# Redesigning a minibinder against the acetolactate synthase small subunit

The binder covered a surface formed by a helix, the loop leading into it and a neighbouring strand of its target, the acetolactate synthase small subunit from Thermoproteaceae. All binding effects described here, like the structures, were predicted by computation rather than measured.

Target sequence, possibly a single domain: MINLRIPQSMDYVGRVVSIVRRAKVTVRTMDVEMKDTAYEVNIQVEGPADEIKWLVAKLDKLPEVLEIREIPIQAAAVAAAVTKGNI

Starting binder, 90 residues: DPPLNITIDADGWEYFVEFMDIMQKGYEKLKKLTSDEKIYEAFERFFVTQIQKFQEAAEESRRKGDGGKTVKRFLKEVKKEIDEILKALQ

Computed backbone of the complex, before any changes:
Amino acid sequence: MINLRIPQSMDYVGRVVSIVRRAKVTVRTMDVEMKDTAYEVNIQVEGPADEIKWLVAKLDKLPEVLEIREIPIQAAAVAAAVTKGNI
Amino acid sequence: DPPLNITIDADGWEYFVEFMDIMQKGYEKLKKLTSDEKIYEAFERFFVTQIQKFQEAAEESRRKGDGGKTVKRFLKEVKKEIDEILKALQ
Repeated sequence: MINLRIPQSMDYVGRVVSIVRRAKVTVRTMDVEMKDTAYEVNIQVEGPADEIKWLVAKLDKLPEVLEIREIPIQAAAVAAAVTKGNI
Repeated sequence: DPPLNITIDADGWEYFVEFMDIMQKGYEKLKKLTSDEKIYEAFERFFVTQIQKFQEAAEESRRKGDGGKTVKRFLKEVKKEIDEILKALQ
């Protein structure tokens, strides 16, 4: 999963879509939510790790990306378990 | 409700790509016709409205199993609305 925070601008949503479309990955879901002064975008992708790294690197180069995080599905599950269990 | 919250799944992805292309091309033309920031803000609100309607149209197409006919009709209507907006600014 890739989590982005971008300005509330359709231009940035479109740039994200254009970059994701070029990646050799499968888009499972894309969520767009308006939060405060930003759009929060969550993109669930499946594909080779090197393609996903390329995708994240390209998205990170966008000049107005406020935050970007890559959370692999396995790592997200482990992080959720650790937080819940407090082990 | 008030905050935009949409989800596009794998079946709707290529239609969403087309939707974003329509909106971006319309916005690029809008920027050539005016420099009024209030008009840009109004178009951004229009975008938010249309993206919500897109999700509704895509969900309806999936529910009906109509091969995307509902969402395709929506895309044609959005393009027509944008052309009308641009014509009004000329």

In the starting model, binder Leu4, Ile6, Ile8 and Ala10 formed backbone hydrogen bonds with target Met34, Val32, Met30 and Arg28, respectively. The binder's first helix laid Trp13 and Phe16 over target Val17 and Met30, and its second helix reached target Met10.

## Trial 1: Glu44 to Ile

Glu44, in the binder's second helix, lay against target Ser9 and Met10 and hydrogen-bonded to the Met10 backbone. With Ile there, the design was predicted to bind worse, and the starting design remained the current lead.

Ile44 made no stable target contact. Binder Ile51 reached target Met10, but binder Leu4, Asn5 and Phe16 lost packing along the target strand. A hydrocarbon side chain cannot accept a hydrogen bond, which probably cost the helix an anchor.

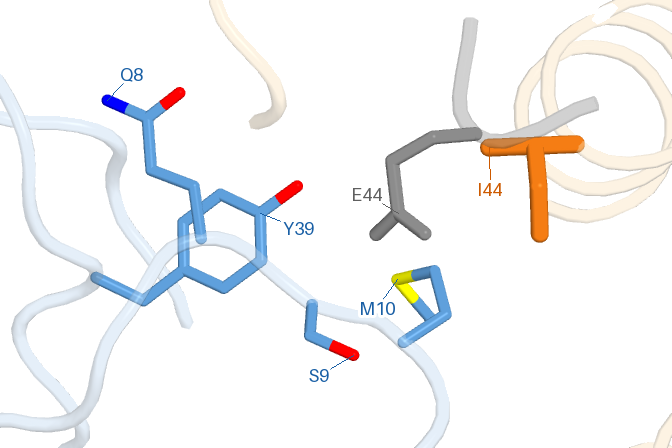
Glu44 to Ile, with the old side chain in gray, the new one in orange and target Gln8, Ser9, Met10 and Tyr39 in blue. Each close-up shows one of several predicted models, with close polar atoms joined by dashes; the description keeps to bonds found in a majority of the models.

## Trial 2: Glu77 to Lys

This substitution reversed the charge of Glu77, a residue in the binder's third helix with no lasting target contact. Predicted binding stayed about the same, and Glu was retained. Lys77 was also clear of the target, so its charge presumably mattered little.

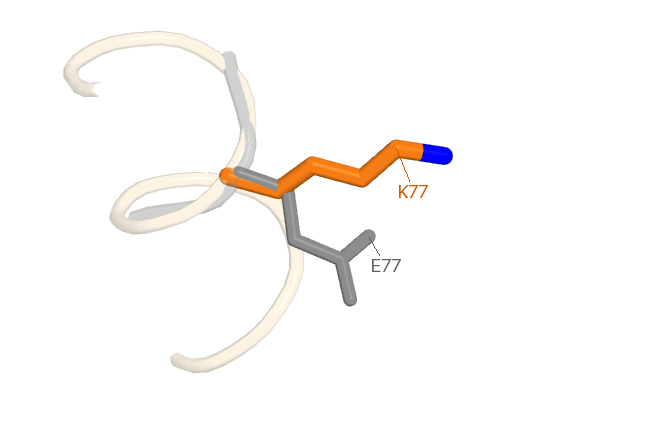
Glu77 to Lys, with no target residue near enough to draw.

## Trial 3: Pro3 to Ile

Ile replaced Pro3, a binder loop residue that grazed target Met34. The variant was predicted to bind about as well as the current lead and was not kept. Ile3 found no consistent partner, so its hydrophobic surface apparently went unused.

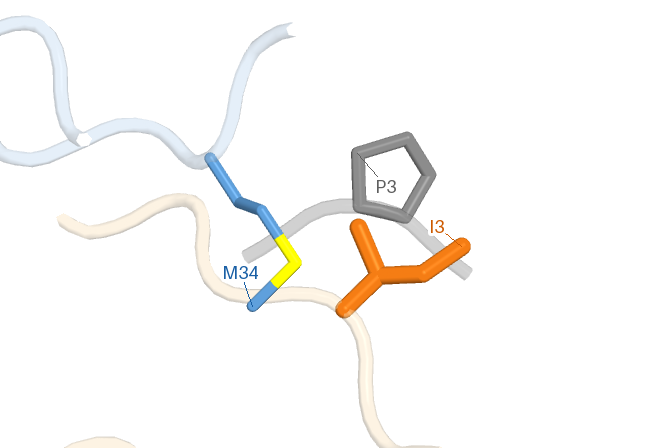
Pro3 to Ile, shown with target Met34.

## Trial 4: Leu4 to Met

Leu4, in the binder strand, both rested on target Met34 and paired with its backbone. Changing it to Met left predicted binding essentially unchanged, and Leu stayed.

Met4 preserved those contacts and reached target Tyr39, while binder Phe47 lost touch with target Val13. Either hydrophobic side chain seemed compatible with the strand pairing.

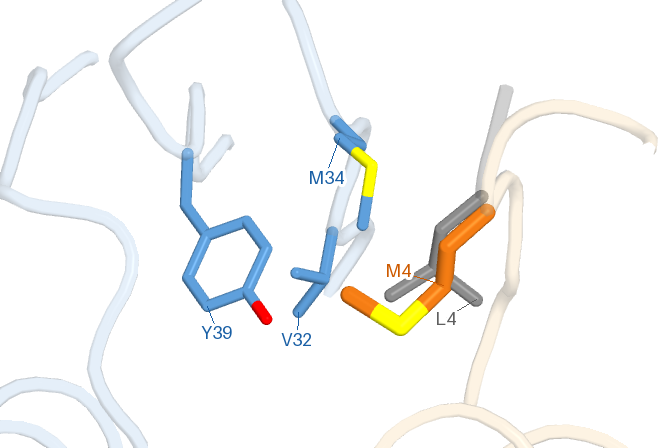
Leu4 to Met, shown with target Val32, Met34 and Tyr39.

## Trial 5: Ile8 to Lys and Glu44 to Tyr

Binder Ile8, which shared a backbone hydrogen bond with target Met30, became Lys. Binder Glu44, which engaged target Ser9 and Met10, became Tyr. The combination was predicted to bind worse and was dropped.

Lys8 only brushed target Arg28 and Thr29. Tyr44 met target Gln8 and Tyr39, hydrogen-bonding to the latter instead of Met10. The binder strand also slipped by two residues, pairing its Leu4 with target Val32 and its Ile6 with target Met30. The shifted register, the lost Met10 bond or both may have been responsible, and neither substitution was tested alone.

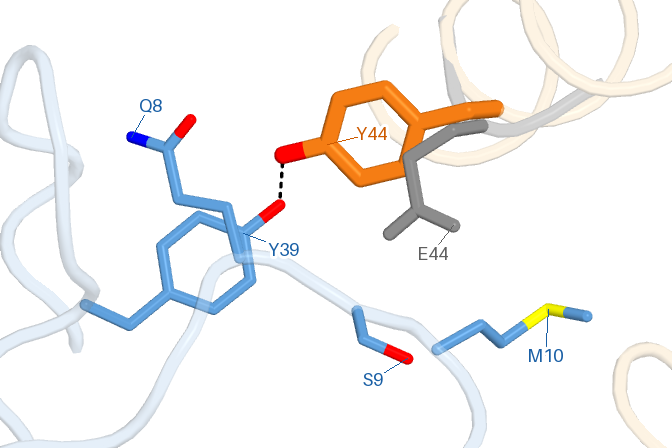
Glu44 to Tyr, shown with target Gln8, Ser9, Met10 and Tyr39.

## Trial 6: Glu44 to Arg

Here a long, positive side chain replaced binder Glu44 at its contact with target Ser9 and Met10. The result was predicted to bind worse than the current lead, so Glu remained.

Arg44 merely skimmed target Gln8, and binder Phe47 came off target Val13. The Arg side chain donates hydrogen bonds, so it probably could not stand in for a carboxylate accepting one from the target backbone.

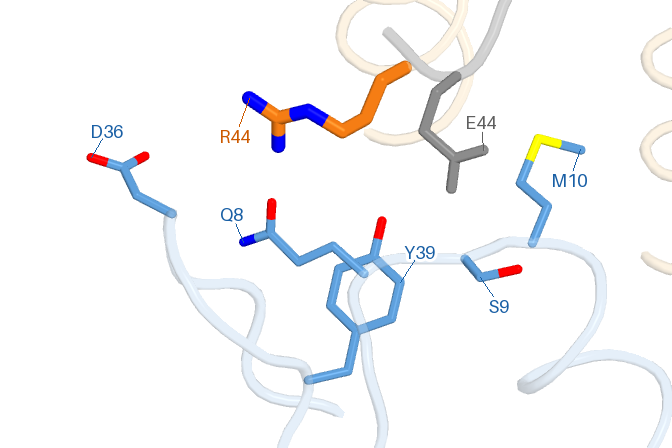
Glu44 to Arg, shown with target Gln8, Ser9, Met10, Asp36 and Tyr39.

## Trial 7: Asp1 to Ser and Phe47 to Ser

Ser replaced both Asp1, which had no regular target contact, and Phe47, which leaned on target Met10 and Val13 from the binder's second helix. This design was predicted to bind better and became the current lead, carrying both substitutions forward.

Ser1 lightly touched target Gln8 and Met34, and Ser47 kept only the Met10 contact. Binder Leu4 moved its packing from target Met34 to Val32, while binder Ala10 and Met20 gained packing against target Arg28 and Met10, respectively. Binder Val17 lost target Val17, and binder Tyr27 lost target Met10. Removing the bulky ring may have let the interface resettle, but the gain could not be assigned to either substitution.

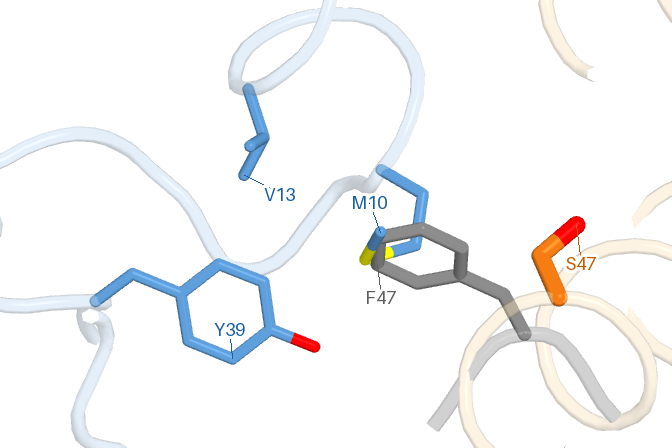
Phe47 to Ser, shown with target Met10, Val13 and Tyr39.

## Trial 8: Asp9 to Leu

Asp9, at the end of the binder strand, made glancing contact with target Arg28 and Thr29. The Leu variant was predicted to bind much like the current lead and was set aside.

Leu9 touched the same residues just as lightly, suggesting a peripheral position. Binder Met20 gained target Gly14, and binder Lys31 moved away from the similarly charged target Arg15, without evident benefit.

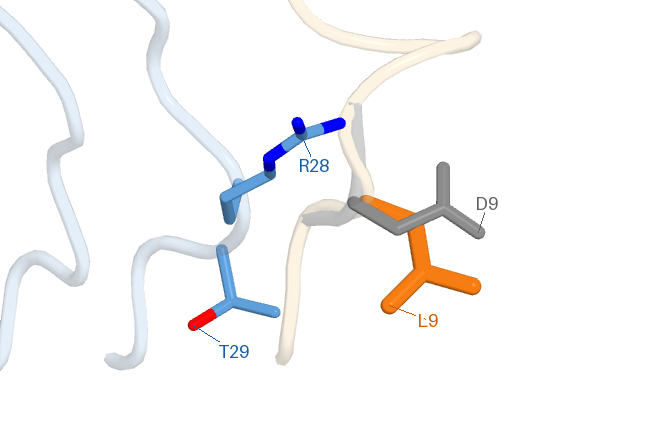
Asp9 to Leu, shown with target Arg28 and Thr29.

## Trial 9: Lys79 to Arg

Lys79 sat off the interface in the binder's third helix. Exchanging it for Arg made no appreciable difference to predicted binding, and Lys was kept. Arg79 likewise stayed off the target, the likely reason, although binder Val17 regained target Val17 and binder Met20 reached target Gly14.

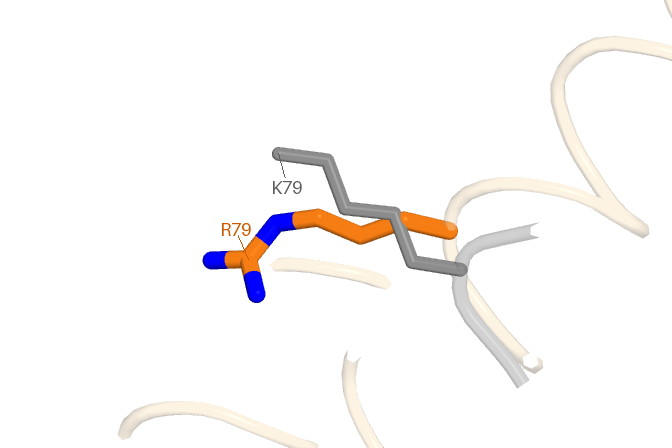
Lys79 to Arg, with no target residue near enough to draw.

## Trial 10: Ile51 to Ala

In the current lead, Ile51 of the binder's second helix pressed against target Met10. Shortening it to Ala gave a design that was predicted to bind better, and this became the current lead.

Ala51 hardly reached Met10, but in the binder's first helix Val17 settled onto target Val17 and Met20 onto target Gly14. Binder Gln24 lost a hydrogen bond to target Ser18, and binder Lys31 drew away from target Arg15. Less bulk beside Met10 may have let the helices seat more comfortably. Similar contact shifts had brought no gain in trials 8 and 9, however, so they did not fully explain the result.

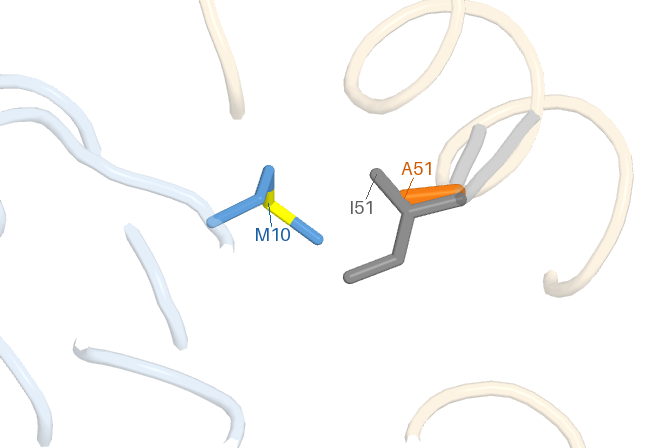
Ile51 to Ala, shown with target Met10.

## Trial 11: Glu77 to Lys

The charge reversal at binder Glu77, still without a target partner, was repeated on the current lead. Again the variant was predicted to bind about equally well and was not adopted. Lys77 remained outside the interface.

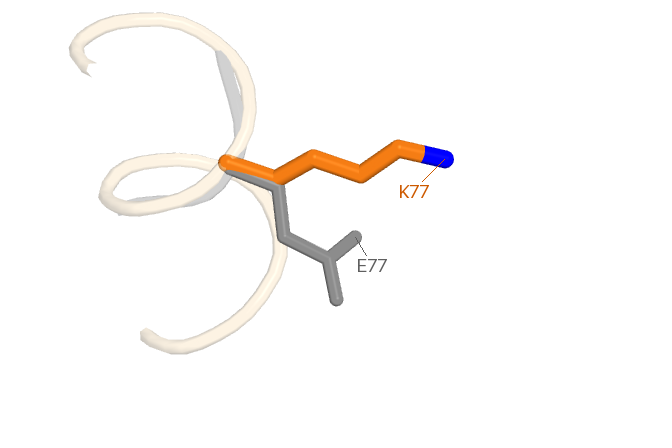
Glu77 to Lys, with no target residue within drawing range.

## Trial 12: Glu44 to Asp

This substitution shortened binder Glu44, which still lay on target Ser9 and Met10 and bonded to the Met10 backbone. Predicted binding held roughly level, and the current lead stood.

Asp44 lost the packing but kept the hydrogen bond. Binder Gln24 traded a hydrogen bond to target Asp11 for one to Ser18, and binder Lys31 approached target Arg15. Since the Ile, Tyr and Arg variants had all lost the Met10 bond and fared worse, that bond probably mattered more than the packing.

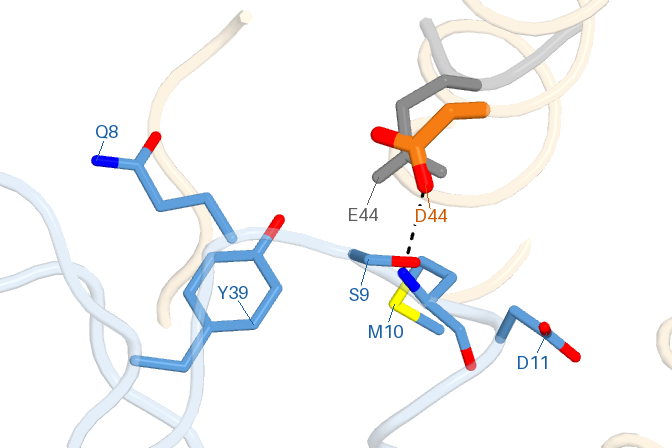
Glu44 to Asp, shown with target Gln8, Ser9, Met10, Asp11 and Tyr39.

## Trial 13: Pro2 to Leu and Thr49 to Ile

Binder Pro2, in the opening loop, faintly touched target Met34, while Thr49 of the second helix had no persistent target contact. With Leu and Ile in their places, the design was predicted to bind about the same, and neither was kept. Each new residue was as detached as the old, so little extra surface was likely buried against the target.

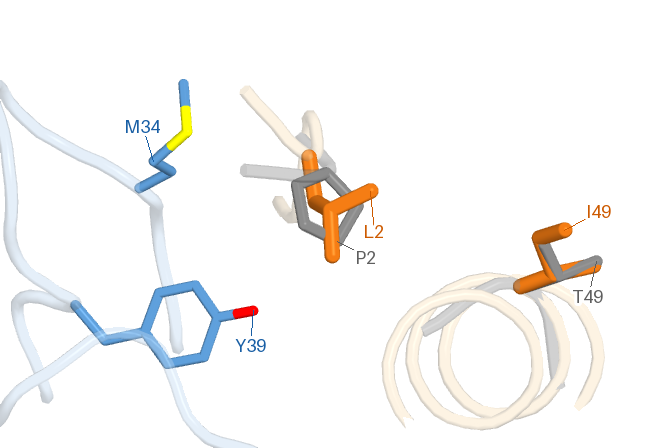
Pro2 to Leu and Thr49 to Ile, shown with target Met34 and Tyr39.

## Trial 14: Met23 to Leu

Met23, in the binder's first helix, had no stable target contact in the current lead. Leu produced no clear change in predicted binding and was not carried forward.

Binder Leu23 and Tyr27 gained contact with target Met10 as binder Val48 lost it. Binder Lys31 formed a salt bridge with target Asp11 but also neared target Arg15. These gains and costs may have cancelled.

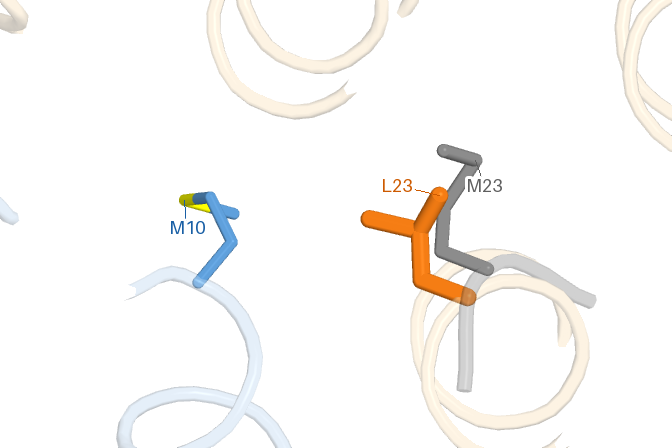
Met23 to Leu, shown with target Met10.

## Trial 15: Lys72 to Arg

Arg replaced Lys72, another non-contacting residue of the binder's third helix. The two versions were predicted to bind similarly, so Lys stayed. Arg72 kept the charge and did not engage the target, which probably explained the tie.

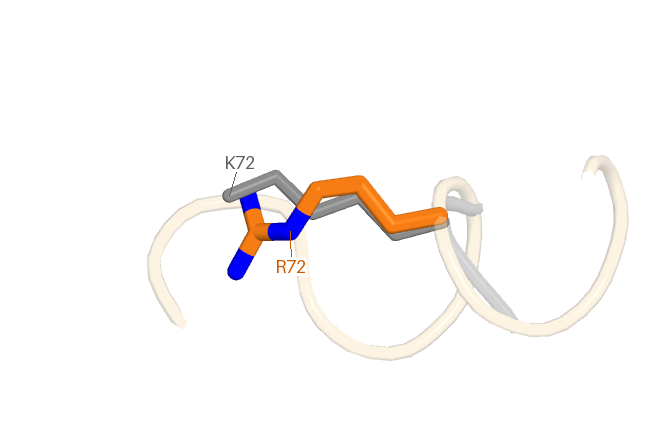
Lys72 to Arg, with no target residue near enough to draw.

## Trial 16: Asp9 to Leu

Binder Asp9, still at the fringe of target Arg28 and Thr29, was changed to Leu again, now with Ala51 present. Predicted binding scarcely moved, and Asp was retained. Leu9 made the same marginal contacts, apparently too slight for its chemistry to matter.

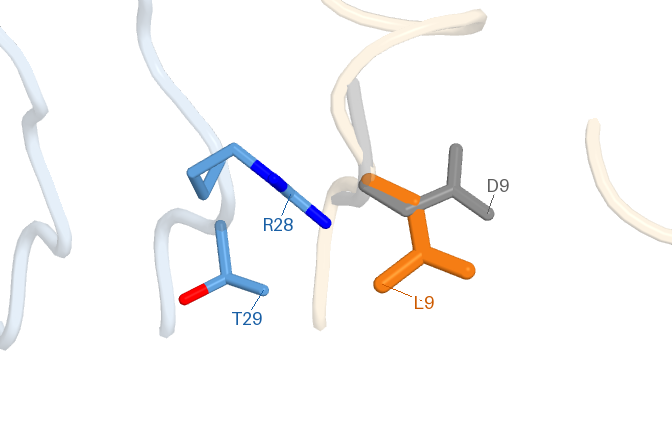
Asp9 to Leu, beside target Arg28 and Thr29.

## The final design

The best design came from trial 10 and carried Asp1 to Ser, Phe47 to Ser and Ile51 to Ala. It was predicted to bind far better than the start, with a confidently modelled interface.

Final sequence: SPPLNITIDADGWEYFVEFMDIMQKGYEKLKKLTSDEKIYEAFERFSVTQAQKFQEAAEESRRKGDGGKTVKRFLKEVKKEIDEILKALQ

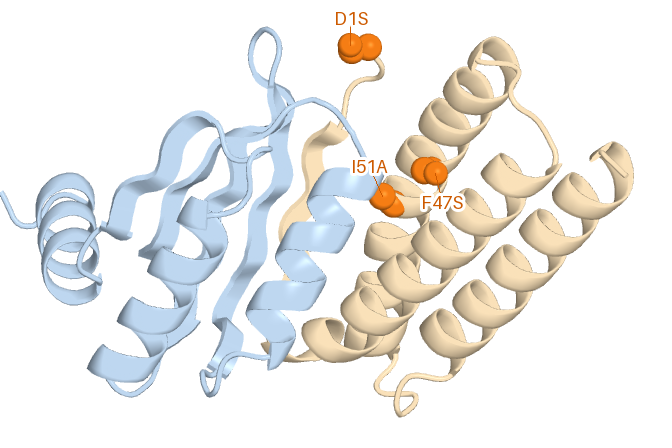
The final complex, with the target in pale blue, the binder in pale orange and side chains changed from the start as orange spheres.

## What this target wants from a binder

The predictions favored a binder strand held in register, with positions 4, 6, 8 and 10 bonded to the backbones of target Met34, Val32, Met30 and Arg28. Leu or Met suited position 4. Hydrophobic binder residues Trp13, Phe16, Val17 and Met20 covered the patch around target Val13, Val17, Val20 and Met30, and binder Gln24 hydrogen-bonded to target Asp11, although none of these was varied.

Around target Met10, the predictions favored a carboxylate, Glu or Asp, at binder position 44 and small side chains nearby: Ala at 51 and, less certainly, Ser at 47. Changes to the third helix and extra hydrophobic bulk at the margins brought no predicted gain. The changes to avoid were those that broke the hydrogen bond to the target Met10 backbone and, possibly, those that shifted the strand register.